# Nanobody replacements against a SnoaL-like protein

The target, a SnoaL-like protein from Promicromonosporaceae: MTTTRLSAHDLIDGWGRLWNGELGLAPWLVTDDFTIRFGNPALAADADALRGPEALAEFIGAFRAGRDGLRYATTVERSGPGHAVCVWRADDDAAGVRVGGIDVFDLGDDGRAAHVWSVTAGRPLA

The starting binder, a 113-residue nanobody (VHH): EVQLVESGGGVVQPGGSLRLSCVASRITVSLSIMAWYRQTPGNQRDWLATIFRKGSTYYADSVKGRFTVSRDNAKNTVYLQMNSLRPEDTALYYCRDDTYNYWGQGTLVTVSS

The predicted pose of the binder on its target:
């Protein structure tokens, strides 16, 4: 059996797939004790207690309910030892949604995300 | 040591069905996040389906509606039911314990006319 360290690029690509509804990817992408902090107060109430990949998948699934047209894309990637950053956008033409944001990833030893800080902007940033 | 043993692979015509099994030893499948992956030569293993500890299931878009993951806790076994098979489903299929990062040896599925 071989365990391969997850590259920052593969993490960010998978993160996009996860937020686009492929929820079973969560254990591949985040650590067992994973946490996330949202700058958006509306999300913080549900997310601050979130721990691990199963809870993350459940949170994203609930968020996507009623937002079936929402589509995420990564526009900029940066990384270094122990961290990664992506600039993303999200669009839902039917709902008139065009937003962007920045996610900062603290990485565990195997390249999975241990912590994410997520800030949503009112428009795409790139 | 932990073992995951896949079986049920074989040769099937397009549109056909197969059921893969993954028998686990030295772990309890209901206490782990269990998943199926597949791999074609020269490519990374690609995630297909997951069953979480609570029993909820999730699928990659490429197989949603055609594949079903399930488990039998009494037999300590995870299944992948594959319907409406296509030539692009030809691959080596792996069971994985996503919680403790154990892989099976794989079982080959060939879909050809």
């Amino acid at each position: 059996m071989t365990t391969t360290r997850l590259s920052a690029h593969d993490l960010i690509d998978g993160w996009g797939r996860l937020w686009n509804g492929e929820l079973g990817l969560a254990p591949w992408l985040v650590t067992d004790d994973f946490t996330i902090r949202f700058g958006n107060p509306a999300l913080a109430a549900d997310a601050d207690a979130l721990r691990g990949p199963e809870a993350l998948a459940e949170f994203i699934g609930a968020f996507r309910a009623g937002r079936d047209g929402l589509r995420y894309a990564t526009t900029v990637e940066r990384s270094g030892p122990g961290h990664a950053v992506c600039v993303w956008r999200a669009d839902d033409d039917a709902a008139g949604v065009r937003v962007g944001g920045i996610d900062v990833f603290d990485l565990g030893d195997d390249g999975r995300a241990a912590h994410v800080w997520s800030v949503t902007a009112g428009r795409p940033l790139a | 040591e932990v073992q995951l043993v896949e079986s049920g692979g074989g040769v099937v015509q397009p549109g056909g069905s197969l059921r893969l099994s993954c028998v686990a030893s030295r772990i309890t499948v209901s206490l782990s996040i269990m998943a199926w992956y597949r791999q074609t030569p020269g490519n990374q293993r690609d995630w297909l389906a997951t069953i979480f500890r609570k029993g909820s299931t999730y699928y990659a878009d490429s197989v949603k509606g055609r594949f079903t993951v399930s488990r039998d806790n009494a037999k300590n076994t995870v299944y992948l039911q594959m319907n409406s098979l296509r030539p692009e489903d030809t691959a080596l299929y792996y069971c994985r314990d996503d919680t403790y990062n154990y892989w099976g040896q794989g079982t080959l599925v060939t879909v050809s006319s």

The site is mostly helical. Target residues L23, G24, L25, P27 and W28 form a largely nonpolar patch, with acidic E22, E54 and E58 around it.

All structures and outcomes here come from computation, and none has been measured. Numbering is sequential along each chain rather than by an antibody scheme. Replacements are always in the binder, and each round is compared with the baseline, the best design so far.

## CDR1 and CDR3 at the nonpolar patch

Round 1. For T28P with I33Y, predicted binding is higher, and both carry forward. Binder I33 touches target P27, and the larger tyrosine also reaches target P53, while binder position 28 has no steady contact either way. Binder R53 switches its salt bridge from target E54 to D32, and binder Y58 gains target G24. Binder K54 loses a backbone hydrogen bond to target E54, and binder D61 no longer sits near the like-charged target E22. Neither replacement can be credited alone.

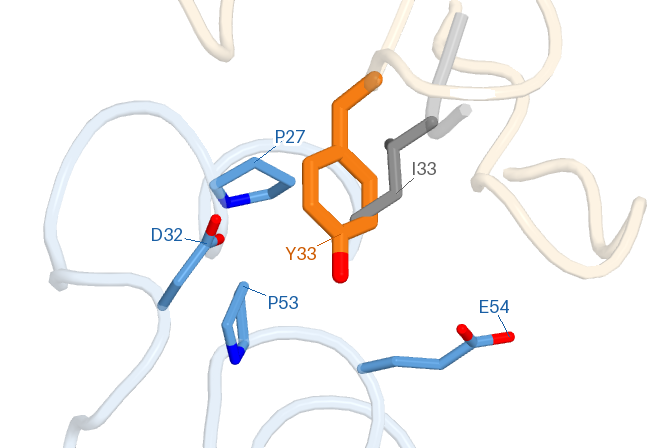
I33Y near target P27, D32, P53 and E54, with the old side chain gray, the new one orange and target residues blue. In every panel, a dashed line is a polar contact in that particular model; only those that persist from model to model count as bonds in the text.

Round 2. Flagging V29I with D98A: probably tighter than the baseline in the model, so both stay. Binder position 29 makes no consistent contact before or after. Binder D98 has a backbone hydrogen bond to target R112, whereas alanine rests against target W28, and binder A35, T50 and R96 gain packing on that ring. Trading a carboxylate for a methyl group plausibly suits the indole, though V29I may contribute.

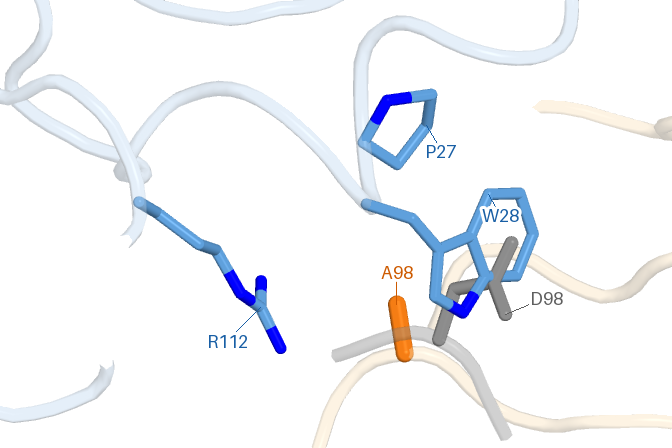
D98A with target P27, W28 and R112.

## The polar side chains of CDR2 and CDR3

Round 3. The predicted affinity conferred by R53N with R96I trails the baseline's by a wide margin. In the baseline, binder R53 pairs with target D32 and binder R96 lies against target W28. The variant cannot be placed reliably, so its contacts are unknown, and losing either arginine could be responsible.

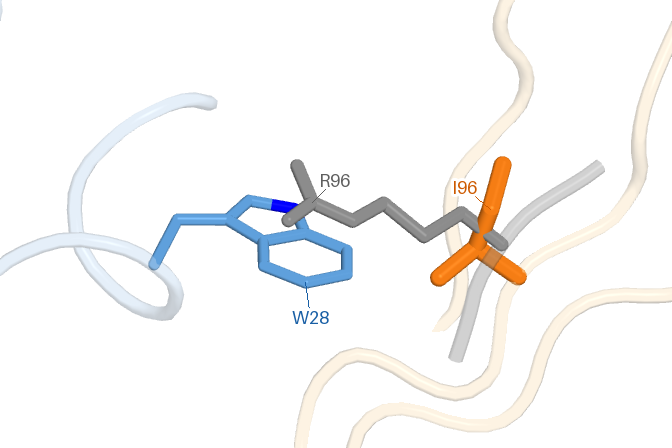
R96I beside target W28.

Round 4. When Y100F is modeled, the complex is strongly destabilized. Binder Y100 has a backbone hydrogen bond to target T3, and the variant has no dependable pose. Phenylalanine lacks only the side-chain hydroxyl, so that contact does not readily explain the loss.

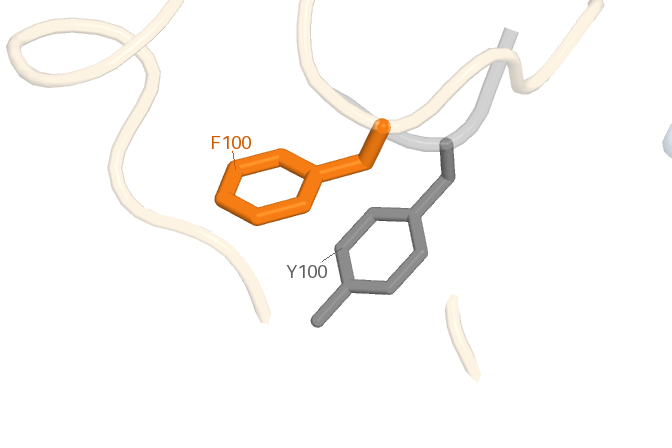
Y100F, with no target residue close enough to draw.

Round 5. Following K54R with Y100R, the complex shows greatly impaired predicted binding. In this baseline, binder K54 touches target E54 and again has a backbone hydrogen bond to it. The variant's placement is uncertain. K54R keeps the charge, making Y100R the more drastic change, but their effects are not separated.

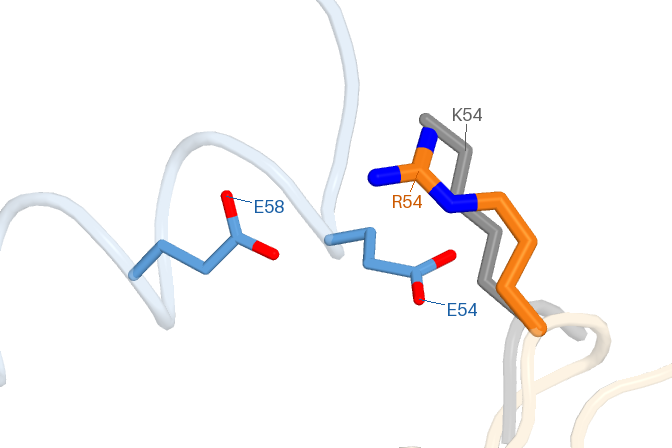
K54R laid onto the earlier pose, near target E54 and E58.

## The aromatic residues of CDR1 and CDR2

Round 6. For Y33V, computed binding is much lower. Binder Y33 spans target P27 and P53, and the valine variant finds no convincing orientation. A short, beta-branched side chain may fit this spot poorly or alter the loop.

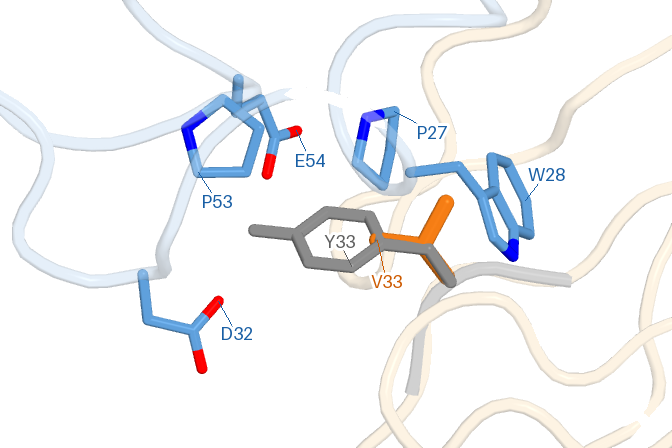
Y33V laid onto the earlier pose, among target P27, W28, D32, P53 and E54.

Round 7. Flagging Y58K with A98I: probably far looser than the baseline, as modeled. Binder Y58 covers target L23, G24 and A57, and binder A98 meets target W28. The new contacts are unresolved. Lysine brings charge to a nonpolar surface and isoleucine may crowd the indole, so either could hurt.

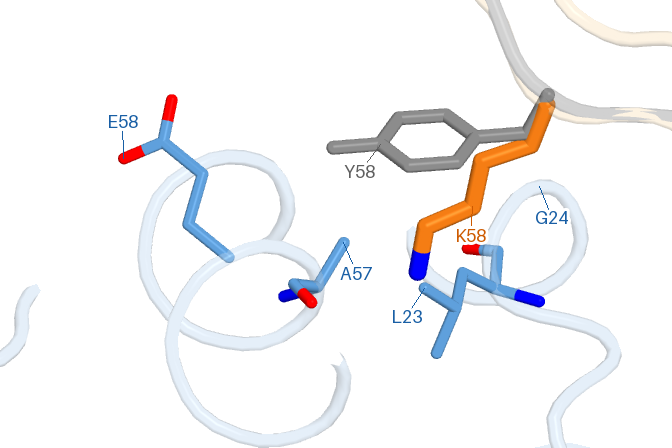
Y58K laid onto the earlier pose, with target L23, G24, A57 and E58.

Round 8. The affinity expected from F52N falls far short of the baseline's. Binder F52 lies across target G24, P27, E54 and A57, linking two stretches of the site. Asparagine gives no trustworthy pose, plausibly because a small amide cannot supply the ring's broad nonpolar face.

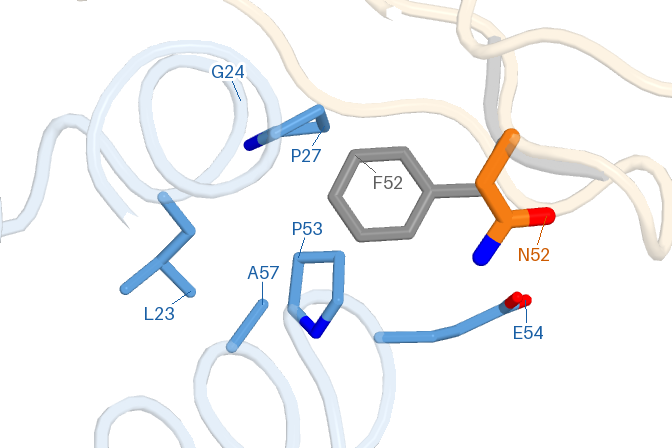
F52N laid onto the earlier pose, near target G24, P27, E54 and A57.

## CDR2 at target E54, and CDR3

Round 9. When K54H and R96K are modeled together, the complex is heavily destabilized. The original residues contact target E54 and W28 respectively, and the variant has no settled placement. Histidine gives up most of the charge beside an acid, while lysine keeps its charge but lacks arginine's flat guanidinium. Either difference might matter.

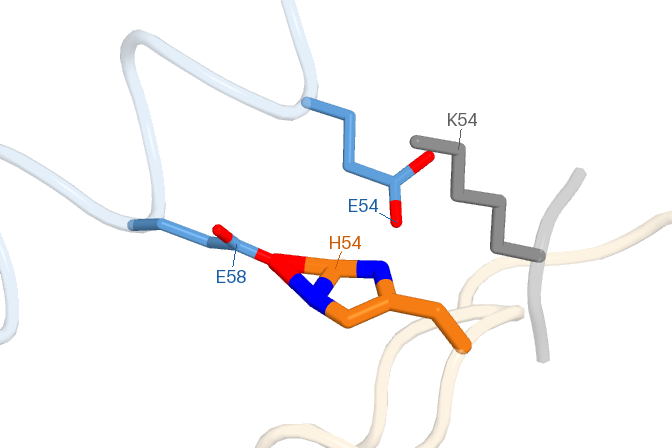
K54H near target E54 and E58.

Round 10. Following S56Y with Y100L, predicted binding is severely impaired. Binder S56 only grazes target E54, and tyrosine makes fuller contact with it. Meanwhile, binder position 100 loses its backbone hydrogen bond, and leucine just brushes target T3. Added packing in one place does not guarantee a better design overall.

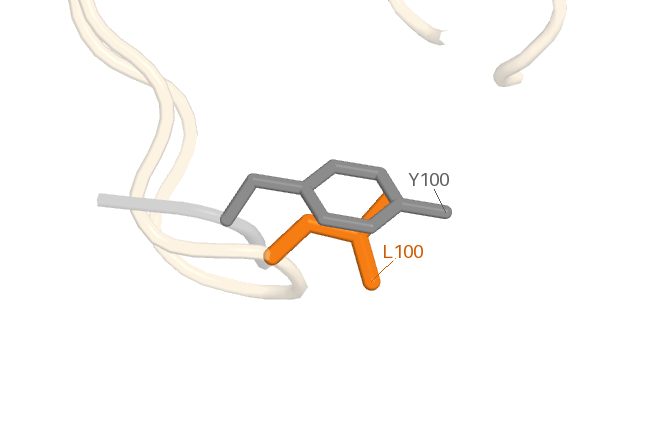
Y100L, with no target residue near enough to show.

Round 11. For S56R with R96Q, modeled binding is far lower. Arginine near target E54 could in principle form a salt bridge, but no reliable pose emerges to support that. Glutamine is shorter than binder R96 and neutral, so it may cover target W28 less well.

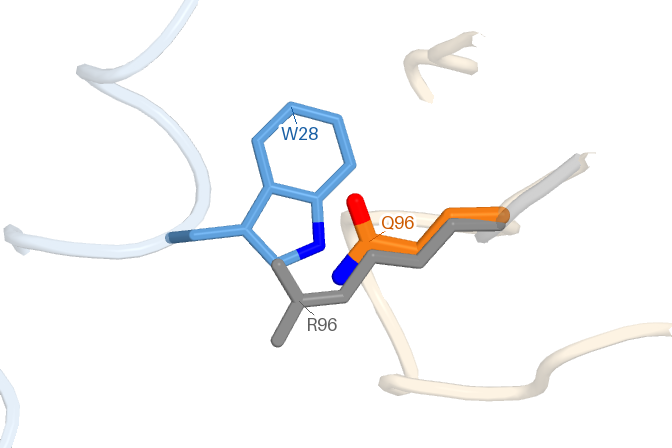
R96Q laid onto the earlier pose, beside target W28.

## Around target P27 and P53

Round 12. Flagging Y33A: predicted to be tighter, and it becomes the baseline. Alanine keeps target P27 and gives up target P53, which binder F52 now reaches. Binder R53 loses its salt bridge to target D32, and binder Y58 leaves target G24. Since valine fares much worse than either tyrosine or alanine, size alone is no explanation. Perhaps alanine leaves room for binder F52 while avoiding valine's branching next to the backbone.

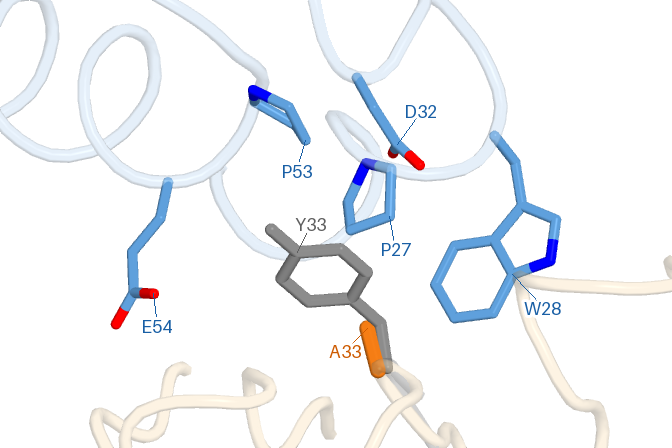
Y33A among target P27, W28, D32, P53 and E54.

Round 13. The computed affinity conferred by F52R with S56H trails that of the baseline. The binder adopts a different pose. Its position 52 leaves target G24, P27, P53, E54 and A57, instead forming salt bridges with target D46 and E58 and leaning on target E58 and F59. Binder S56 hydrogen-bonds to target E54 in this baseline, while histidine merely skims target D46. The new charge pairs apparently do not repay what is lost.

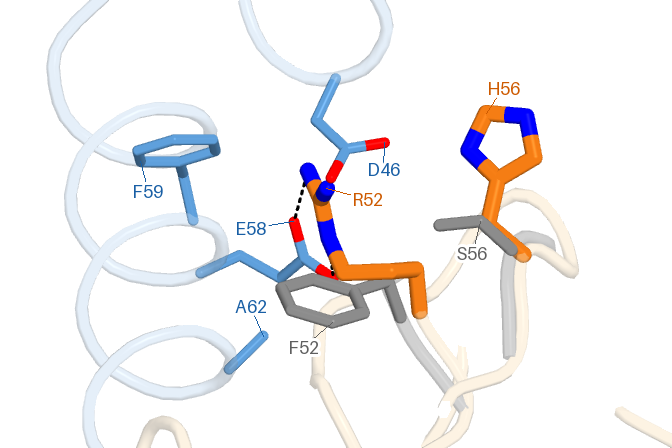
F52R and S56H, with the old binder laid onto the new pose, near target D46, E58, F59 and A62.

## Target W28 and the neighboring surface

Round 14. When A35F with R96W is modeled, the complex is greatly destabilized. Both original residues touch target W28, and the variant cannot be positioned with confidence. Two bulky rings may overfill the space around that tryptophan.

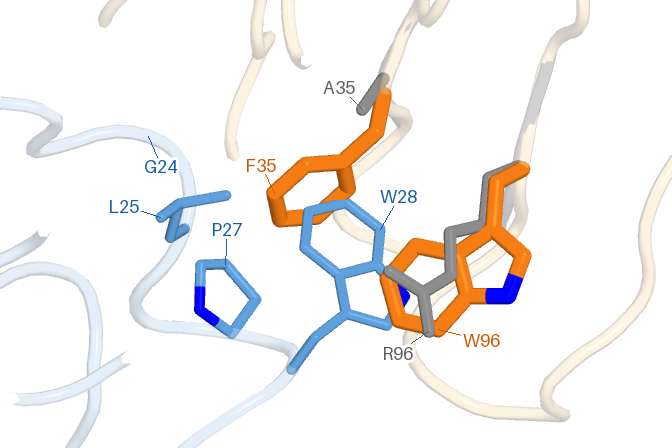
A35F and R96W laid onto the earlier pose, with target G24, L25, P27 and W28.

Round 15. Following F52L with A98S, the complex shows much weaker predicted binding. No clear pose remains. Leucine is nonpolar but lacks the flat ring that spans target G24 to A57, and serine adds a hydroxyl where alanine meets target W28. The cost could come from either.

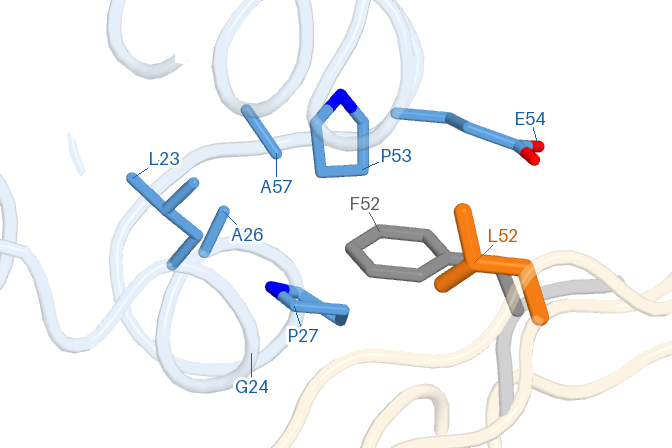
F52L laid onto the earlier pose, near target G24, P27, P53, E54 and A57.

Round 16. For R96D, expected binding is far lower. Binder R96 lies along target W28, while the aspartate variant's contacts are undetermined. This replacement isolates the position. Arginine can offer an indole both packing and a cation–π interaction, and a short acid probably provides neither.

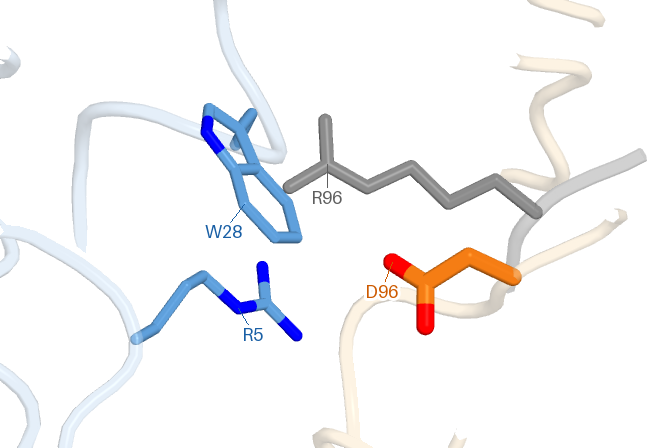
R96D with target R5 and W28.

Round 17. Flagging F52W with N101Q: probably much looser than the baseline, by prediction. Binder N101 only lightly touches target T4 and W28, whereas binder F52 is broadly engaged. The variant has no credible placement. Tryptophan may be too large, although N101Q cannot be excluded.

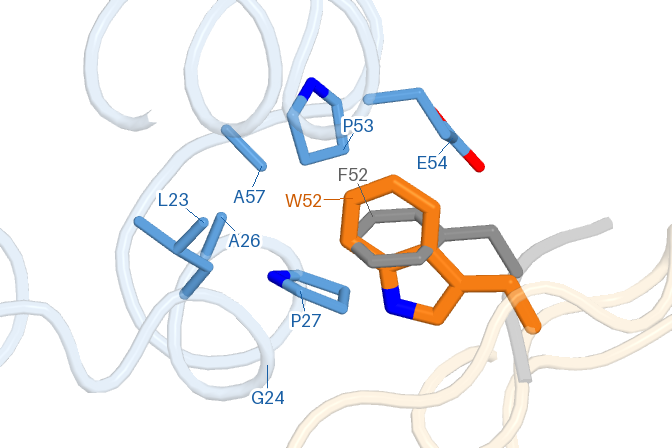
F52W near target G24, P27, P53, E54 and A57.

## The whole interface

The best design comes from round 12 and carries T28P, V29I, I33A and D98A relative to the start. It is predicted to bind far better than the starting nanobody, with a confidently modeled interface.

Its sequence: EVQLVESGGGVVQPGGSLRLSCVASRIPISLSAMAWYRQTPGNQRDWLATIFRKGSTYYADSVKGRFTVSRDNAKNTVYLQMNSLRPEDTALYYCRDATYNYWGQGTLVTVSS

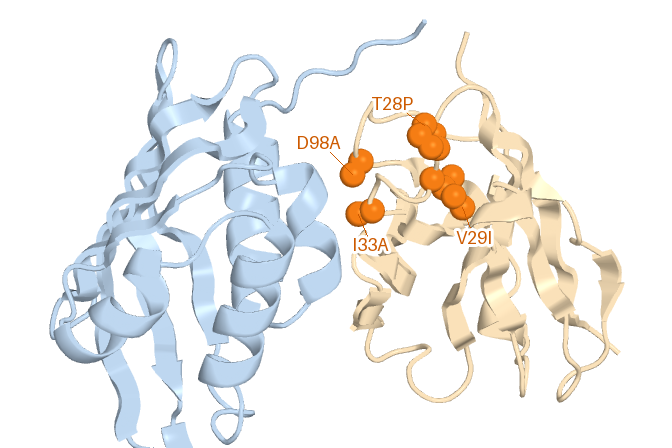
The final complex, with the target pale blue, the binder pale orange and side chains that differ from the start as orange spheres.

The predictions favor close nonpolar packing around target G24, P27 and W28. On the binder, that means alanine at 33 against target P27, and alanines at 35 and 98 with arginine at 96 around target W28. Binder F52 supplies a broad ring contact, supported by binder W47 and Y58. Hydrogen bonds join binder T50 to target G24, binder S56 to target E54, and the backbone of binder D97 to target W28.

In the binder, single replacements argue against valine at 33, asparagine at 52, aspartate at 96 and phenylalanine at 100. Tyrosine is favored at 100, although the contacts do not say why. Paired replacements suggest, less firmly, avoiding extra bulk around target W28 and avoiding charged residues in place of the binder's aromatic rings.